Working through an antibody Fv against Acyl-CoA thioester hydrolase, one step at a time

The target is Acyl-CoA thioester hydrolase from Bacillaceae: MDVKVRVAETDMLGHVNNSSYFIYMEETRLDFLQKLGMEVHSDDYMIVLASAKCDFVRQGYYGQTLEINTIVKRIGRTSFTLVNEISDKESGDLIANGEVIIVYFDIAKQKPAELPESFKAPLQEHLDPA

The starting binder is an antibody Fv, its heavy chain (HC) and light chain (LC) each numbered sequentially: VH: QVQLQQPGTELVNPGASLKMSCKTSGYTFTSRSMHWVKQTPGQGLEWIGAIVPSNGKTSYSQKFKGKATLTTDTSSSTAYMQLSSLTSEDSAVYYCARSFLGSFHYWGQGTSVTVSS VL: QIVLTQSPSSLAVSVGEKVTLSCKSSQSLVLKNGKNYFLAWYQQKSGRSPKLLLHWASTRASGVPDRFTGSGSGTDFTLTISSVKAEDLAVYYCQQNLEKPLTFGGGTKLEIK

The predicted pose of the binder on its target:
Amino acid sequence: MDVKVRVAETDMLGHVNNSSYFIYMEETRLDFLQKLGMEVHSDDYMIVLASAKCDFVRQGYYGQTLEINTIVKRIGRTSFTLVNEISDKESGDLIANGEVIIVYFDIAKQKPAELPESFKAPLQEHLDPA
Amino acid sequence: QVQLQQPGTELVNPGASLKMSCKTSGYTFTSRSMHWVKQTPGQGLEWIGAIVPSNGKTSYSQKFKGKATLTTDTSSSTAYMQLSSLTSEDSAVYYCARSFLGSFHYWGQGTSVTVSS
Amino acid sequence: QIVLTQSPSSLAVSVGEKVTLSCKSSQSLVLKNGKNYFLAWYQQKSGRSPKLLLHWASTRASGVPDRFTGSGSGTDFTLTISSVKAEDLAVYYCQQNLEKPLTFGGGTKLEIK
């Protein structure tokens, strides 16, 4: 997924705000899950973000196109971990790395539940433990 | 499972050109940069250059400008390196390596090139 | 370009011993904001391609045993093997990716007595 950095997403020096990366990560995550055919909500369950972190490796700048690639790092019993590699599309240079832990949540029982096979199977096709 | 497949050995004449392949599977080819690395017993590991498959942009170590040319074929998920005007100094093992988070998490098995004197 | 100098060039140790390998950079590998994102360590066994051990100076790649640890910052980096096993016979390379051209150290050959 590509993101063109806009002025509103930068500070006075033209550097991407740290908070902007979390917005890029969220948009990319939703796009990734939708492409896998995974619904993030239903009457029976929901996908809950349990944690998110981002390492800011190099500065991002206004006018850059950021290429954001998603992999599945780990598939657990009730959760899975995604990595977002954020690179400058022009150079291939690493800009940032996002990591999120997502929990499959049973709405009726109000607690985490085991990931169904309909979730695990598509995630396994994108598993890259690196 | 990510795989990078390279031909094992190449014996070539001085002055010739050689185009070697790195065929990938198990990931989206256009999502990661591909790098090429030369290994010789006396000079160790040397970075040759990289290509961004999504747009074809390349970067080269100055030592290899004019010697190496990096290309891709996205329809076959294959990266290529062409070495021109081969000499005995080009005899080496050549690796393709896929970057992730700035480092080379996956390597091909290497192509051993011997340029006959 | 950035030169990486590894020491020692070779060493031989017994199984179970602790090993510390050095990598020194000709310039700092830390940008103004101070984290070590630009150093990696590779293991290469005879006849095989390199295998990533550590990236970002100290982060282990998937499947790498915890006896391999990385430390250091700026210009001075170390790889430590806390209790060497026979399977650790290899050449170990450090590599920087702060700036192009990417460069590797000359390697340290680890032999098992």

All structures here are computed, not measured, and so is each effect on binding, judged by how favorably a structure prediction model rated the interface.

Does the HC p.Phe100Val variant enhance binding of the starting design, the first incumbent, to the target? No, it is predicted to reduce binding. Phe100 lies in CDR-H3 and packs against target Ile71, Glu85 and Ala130. The model cannot place Val100 with confidence. Val is smaller and not aromatic, so it probably covers this partly hydrophobic patch less well. The incumbent stays.

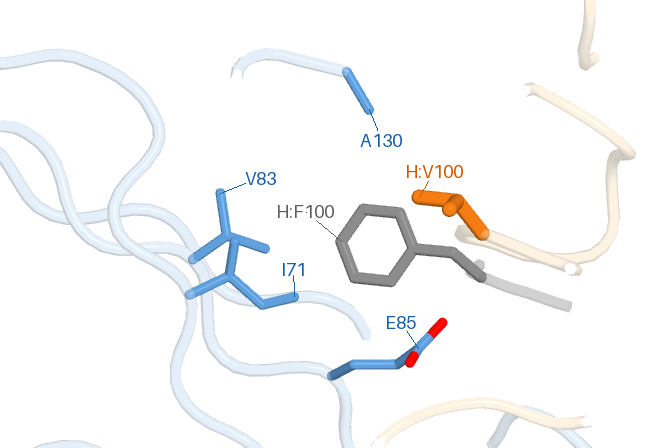
HC p.Phe100Val, with the old side chain in gray, the new one in orange and target residues Ile71, Val83, Glu85 and Ala130 in blue. Only one of the repeated predictions is pictured each time, with dashes for its possible hydrogen bonds; the description keeps to bonds found in a majority of the models.

Is the interaction with the target likely to be reinforced by HC p.Ser54Phe? No, it is likely undermined. Ser54, in CDR-H2, only grazes target Glu67 and Lys89, and Phe54 has no dependable position in the model. A likely reason is that a large, greasy ring suits two charged neighbors poorly. The mutation is dropped.

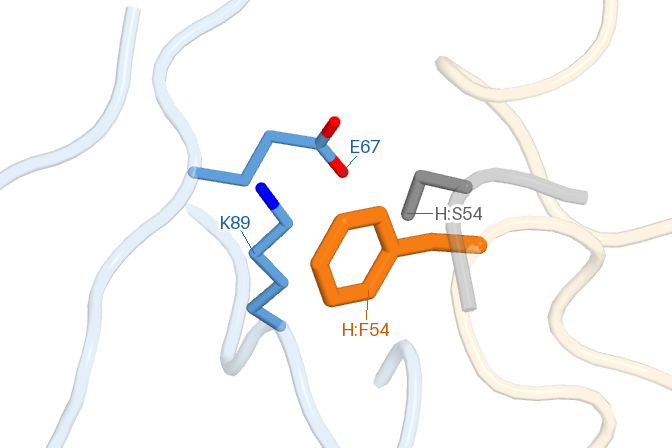
HC p.Ser54Phe beside target residues Glu67 and Lys89.

Would you be able to tell me whether LC p.Trp56Glu together with LC p.Ser62Asp damages the interface? Yes, predicted binding suffers. Both positions are in CDR-L2. Trp56 packs on target Asp55, Val57 and Asn97, while the Ser62 side chain hydrogen-bonds to the backbone of Pro129 and the residue touches Ala130. Neither replacement is placed reliably. Glu56 would bring negative charge towards Asp55, which may contribute, but the two effects cannot be separated. The incumbent is unchanged.

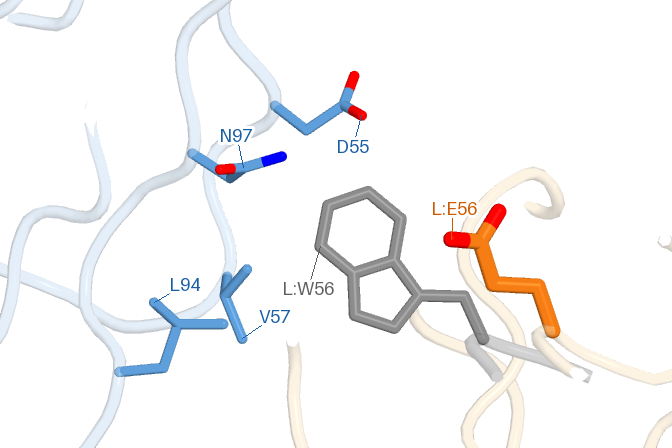
LC p.Trp56Glu with target residues Asp55, Val57, Leu94 and Asn97.

Give me a call on LC p.Tyr37Leu with LC p.Trp56Leu: keep, cut, or indifferent? Cut; binding is predicted to worsen. Tyr37, in CDR-L1, hydrogen-bonds to target Asp55 and packs on Asp55 and Val57, next to the contacts of Trp56. Both leucines lack a trustworthy placement. Leu is hydrophobic but offers neither an aromatic ring nor a hydrogen bond, which may explain the loss, though not which mutation matters more. The starting design remains the incumbent.

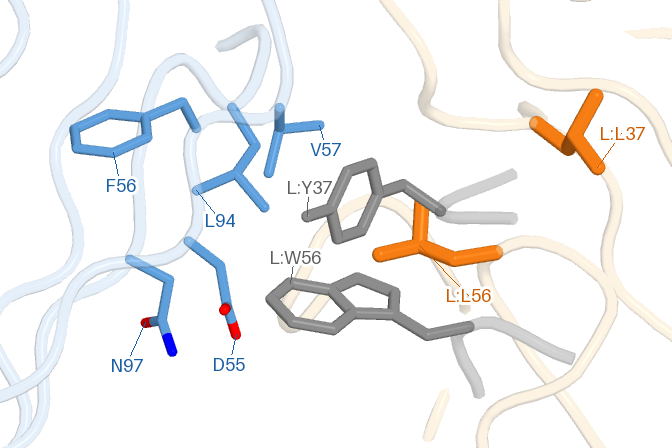
LC p.Tyr37Leu and p.Trp56Leu with target residues Asp55, Phe56, Val57, Leu94 and Asn97.

Answer with up, down, or flat: how does the HC p.Arg32Tyr variant affect binding? Down, by prediction. Arg32, in CDR-H1, forms a salt bridge with target Glu85. Tyr32 cannot be positioned with any certainty, and it carries no positive charge to answer Glu85, the probable cost here. Arg32 is retained.

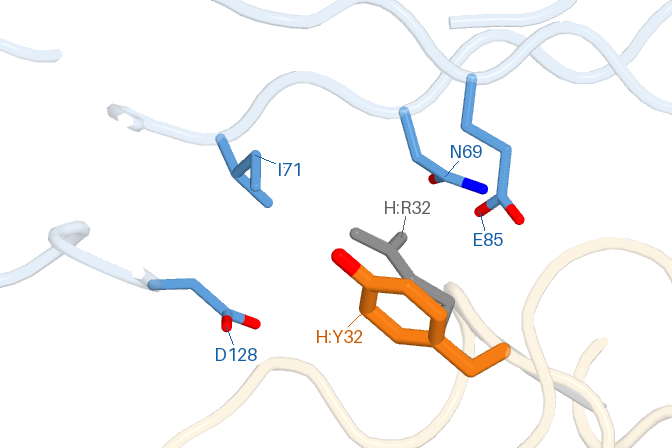
HC p.Arg32Tyr, laid onto the earlier design's pose, with target residues Asn69, Ile71, Glu85 and Asp128.

Does pairing HC p.Val52Ile with LC p.Lys32Phe enhance binding? Yes, by a large margin in the prediction. In CDR-H2, Val52 merely brushes the target's 89–92 loop, whereas Ile52 packs on Ser91 and Gly92. In CDR-L1, Lys32 has no steady contact, whereas Phe32 packs on Val57, Arg58 and Gln59 and shares a backbone-to-backbone hydrogen bond with Val57. LC Asn33 gains a similar bond with Phe56, though LC Tyr37 loses its contacts with Asp55 and Val57. More hydrophobic surface on both chains may help, but the credit cannot yet be divided. This pair becomes the new incumbent.

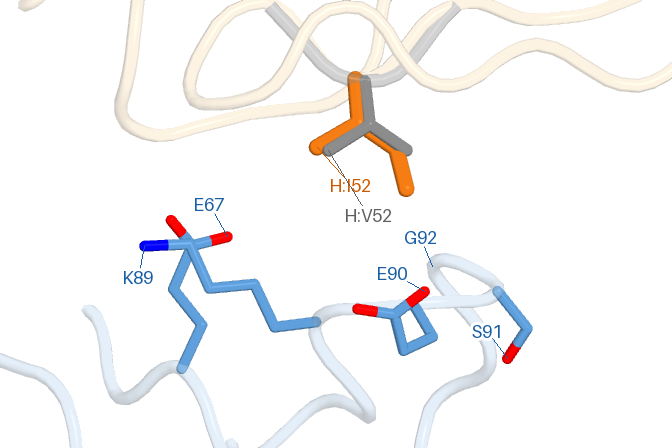
HC p.Val52Ile with target residues Glu67, Lys89, Glu90, Ser91 and Gly92.

Is the interaction likely to be reinforced by HC p.Lys57Leu plus HC p.Leu101Asn? No, it is likely undermined, and badly. Lys57, in CDR-H2, makes a salt bridge with target Glu90. Leu101, in CDR-H3, packs on Glu85, Leu94 and Asn97, and its backbone hydrogen-bonds to Glu85. Neither new residue settles into a confident position. Leu57 cannot pair with Glu90's charge, and Asn101 is less hydrophobic than Leu; either could be responsible, or both. The incumbent holds.

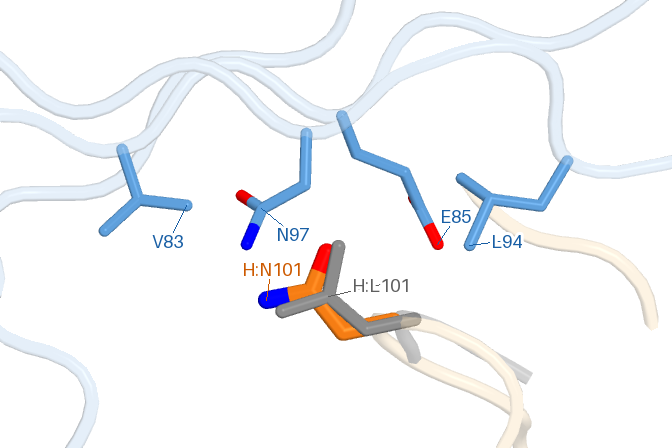
HC p.Leu101Asn, laid onto the earlier design's pose, with target residues Val83, Glu85, Leu94 and Asn97.

Would you be able to tell me whether LC p.Leu31Gly damages the interface? No, it is predicted to benefit binding. Leu31, in CDR-L1, packs on target Val57, while Gly31 scarcely reaches it. Nearby, LC Asn33 now packs on Phe56 and LC Asn36 on Val57, but HC Ile52 loses Ser91 and LC Trp56 loses Asp55 and Asn97. With contacts both won and lost, the tally does not clearly explain the gain. Gly31 is carried forward.

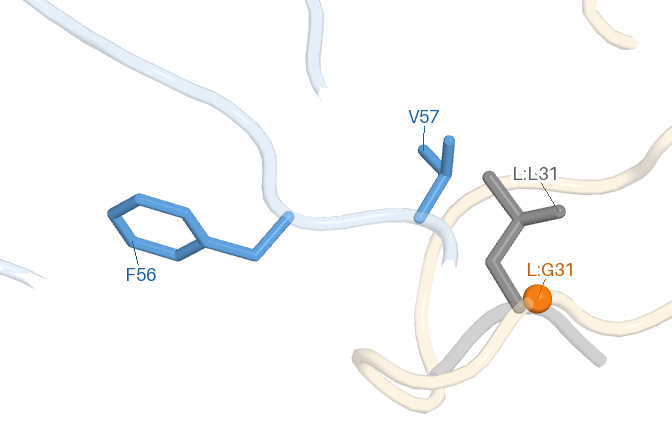
LC p.Leu31Gly with target residues Phe56 and Val57.

Give me a call on HC p.Ser54Pro: keep, cut, or indifferent? Cut; predicted binding worsens. In this incumbent Ser54 hydrogen-bonds to target Glu67, and Pro54 only skims Glu67 and Lys89. The side chain of Pro cannot form that hydrogen bond, a plausible reason for the drop. Like Phe54 before it, Pro54 is set aside.

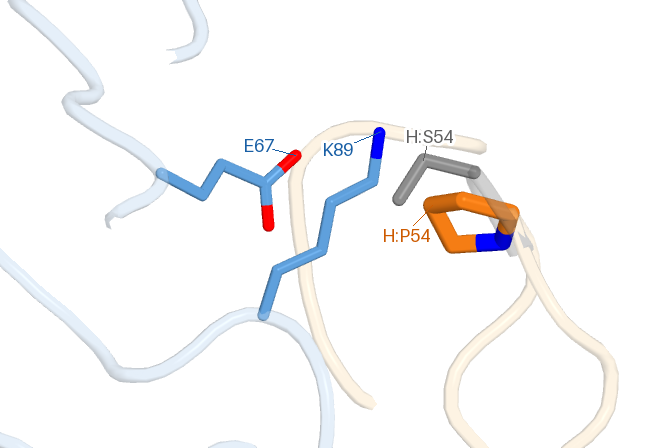
HC p.Ser54Pro with target residues Glu67 and Lys89.

Answer with up, down, or flat: how does the LC p.Phe32Lys variant affect binding? Flat, as computed. Lys32 keeps the backbone-to-backbone hydrogen bond with target Val57 and still packs on Arg58 and Gln59, adding Val57. The side chain's character seems to matter little while those contacts persist. Since this restores the starting residue without a penalty, Phe32 looks an unlikely sole source of the earlier large gain, although LC position 31 has changed since. Phe32 stays.

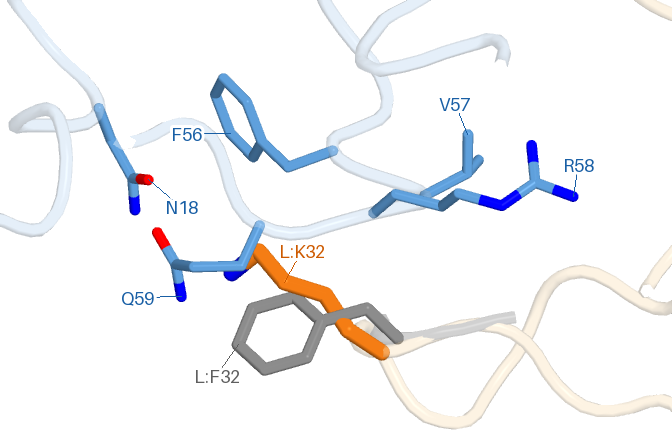
LC p.Phe32Lys with target residues Asn18, Phe56, Val57, Arg58 and Gln59.

Does HC p.Ile52Phe enhance binding? No, it is predicted to reduce it severely. Phe52 still packs on target Gly92, as Ile52 does, but HC Asn55 loses its hydrogen bond to the backbone of Lys89, and LC Lys100 loses its salt bridge with Asp93. Phe is perhaps too bulky here, disturbing its surroundings. Ile52 remains.

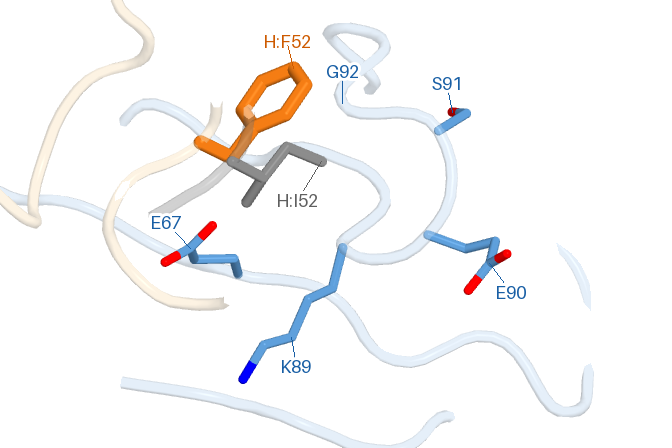
HC p.Ile52Phe with target residues Glu67, Lys89, Glu90, Ser91 and Gly92.

Is the interaction likely to be reinforced by LC p.Phe32His? No, it is likely left as is. His32 preserves the backbone bond with target Val57 and the packing on Arg58 and Gln59, and adds a hydrogen bond to Gln59. That extra bond brings no predicted benefit, and the contacts do not say why. The incumbent keeps Phe32.

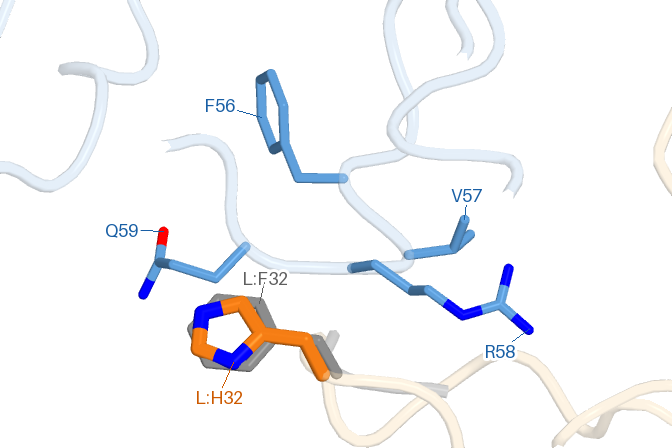
LC p.Phe32His with target residues Phe56, Val57, Arg58 and Gln59.

Would you be able to tell me whether LC p.Asn33Leu damages the interface? Yes, predicted binding suffers. Asn33, in CDR-L1, packs on target Phe56 and bonds to it backbone to backbone; Leu33 hardly meets it. LC Phe32 also loses its backbone bond with Val57, and LC Lys100 its salt bridge with Asp93. Because Leu still has a backbone, the loss suggests that the loop settles differently with this greasier residue. Asn33 is kept.

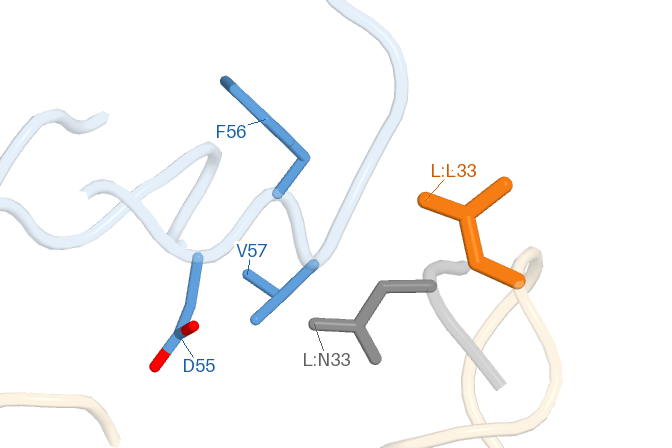
LC p.Asn33Leu with target residues Asp55, Phe56 and Val57.

Give me a call on HC p.Ser33Asn: keep, cut, or indifferent? Keep; binding is predicted to improve. Ser33, in CDR-H1, has no steady target contact, and Asn33 makes only light contact with Glu67 and Gly92. Elsewhere, the HC Arg98 side chain gains a hydrogen bond to the backbone of Ala130, while LC Ser62 loses its contacts with that residue. These changes offer no clear explanation. Asn33 joins the incumbent.

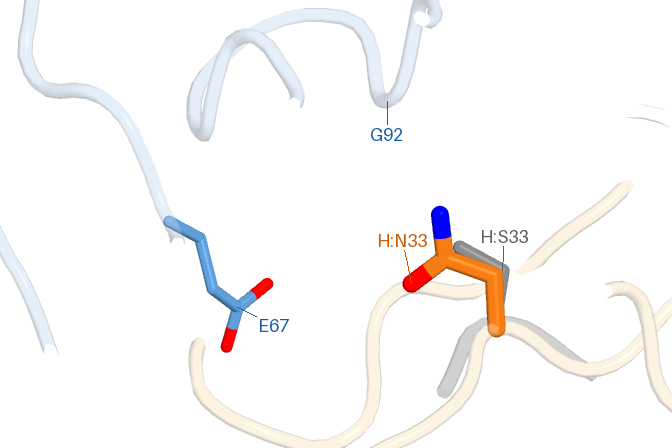
HC p.Ser33Asn with target residues Glu67 and Gly92.

Answer with up, down, or flat: how does combining HC p.Arg32Ser with HC p.Ile52Val affect binding? Down, by prediction. Arg32 now only grazes several target residues, including Asn69 and Asp128, and Ser32 has no steady contact. Val52 loses Ile52's firm packing on Gly92, and HC Arg98 loses its bond to Ala130. The smaller side chains probably reach less of the target, but the blame cannot be split. Both mutations are rejected.

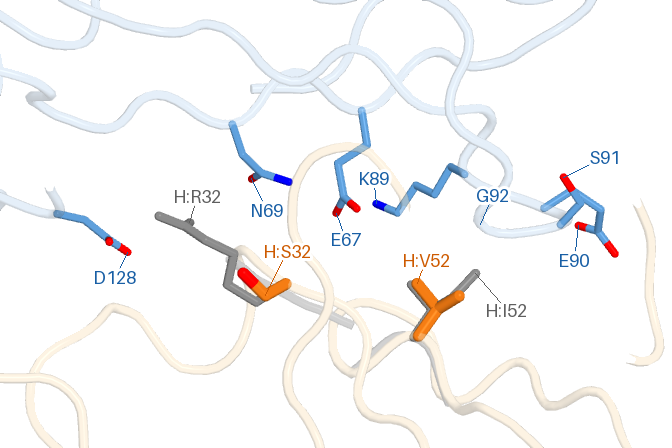
HC p.Arg32Ser and p.Ile52Val with target residues Glu67, Asn69, Lys89, Glu90, Ser91, Gly92 and Asp128.

Does joining HC p.Arg32Asn to HC p.Phe100Ala enhance binding? No, it is predicted to reduce binding heavily. Phe100 packs on target Ile71, Val83, Glu85 and Ala130, while Ala100 and Asn32 both barely touch Glu85. HC Arg98 again loses its bond to Ala130. Removing the aromatic ring probably strips away much hydrophobic contact, though Asn32 may add to the harm. The incumbent survives.

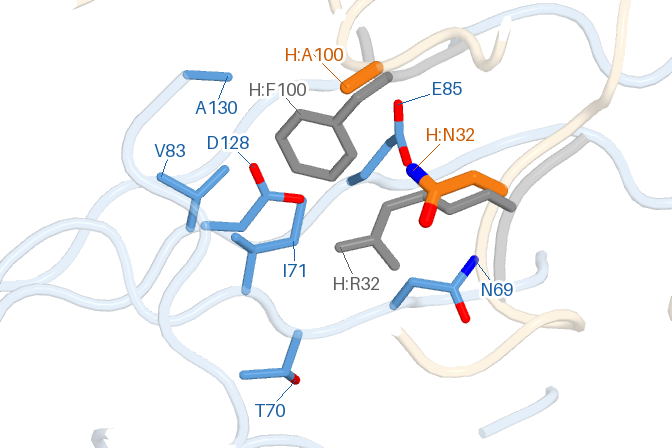
HC p.Arg32Asn and p.Phe100Ala with target residues Asn69, Thr70, Ile71, Val83, Glu85, Asp128 and Ala130.

The best design is therefore the one carrying HC p.Ser33Asn and p.Val52Ile with LC p.Leu31Gly and p.Lys32Phe, predicted to bind far better than the start: VH: QVQLQQPGTELVNPGASLKMSCKTSGYTFTSRNMHWVKQTPGQGLEWIGAIIPSNGKTSYSQKFKGKATLTTDTSSSTAYMQLSSLTSEDSAVYYCARSFLGSFHYWGQGTSVTVSS VL: QIVLTQSPSSLAVSVGEKVTLSCKSSQSLVGFNGKNYFLAWYQQKSGRSPKLLLHWASTRASGVPDRFTGSGSGTDFTLTISSVKAEDLAVYYCQQNLEKPLTFGGGTKLEIK

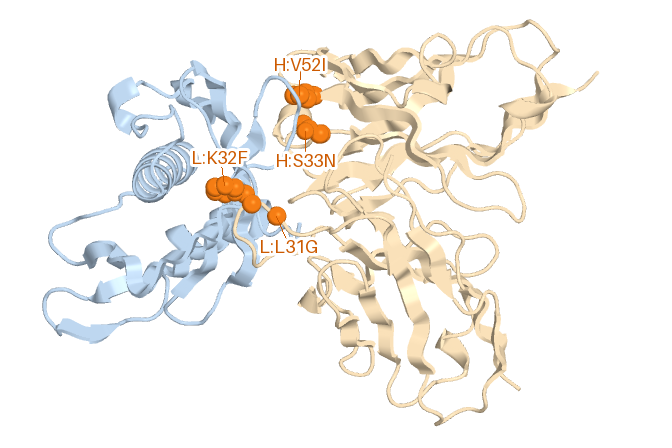
The whole final complex, with the target in pale blue, the binder in pale orange and the side chains that differ from the start as orange spheres.

What does this target want from a binder? The predictions favor a large aromatic at HC 100, over Ile71, Val83 and Ala130: Val alone does worse, and Ala fails badly alongside another mutation. At HC 52 they favor Ile. Phe is clearly poor, and Val appears only in combinations, so its case is less certain. HC 54 suits a small polar Ser near Glu67, not Phe or Pro. HC 32 favors Arg near Glu85; Tyr alone is worse, while Ser and Asn were tried only in pairs.

On the light chain, Asn at 33 is favored over Leu beside Phe56, and Gly at 31 over Leu. Position 32 tolerates Phe, Lys or His. Trp56 seems worth keeping near Val57, since Glu and Leu both accompany losses, but each came with a second mutation. The same doubt covers HC Lys57, facing Glu90, and HC Leu101, beside Leu94. The target's acidic residues also meet HC Arg98 at Asp128 and LC Lys100 at Asp93, sensible positive charges to preserve, though neither was itself varied. Above all, the predictions advise against shrinking the central aromatic, crowding HC 52, or giving up positive charge where the target is acidic.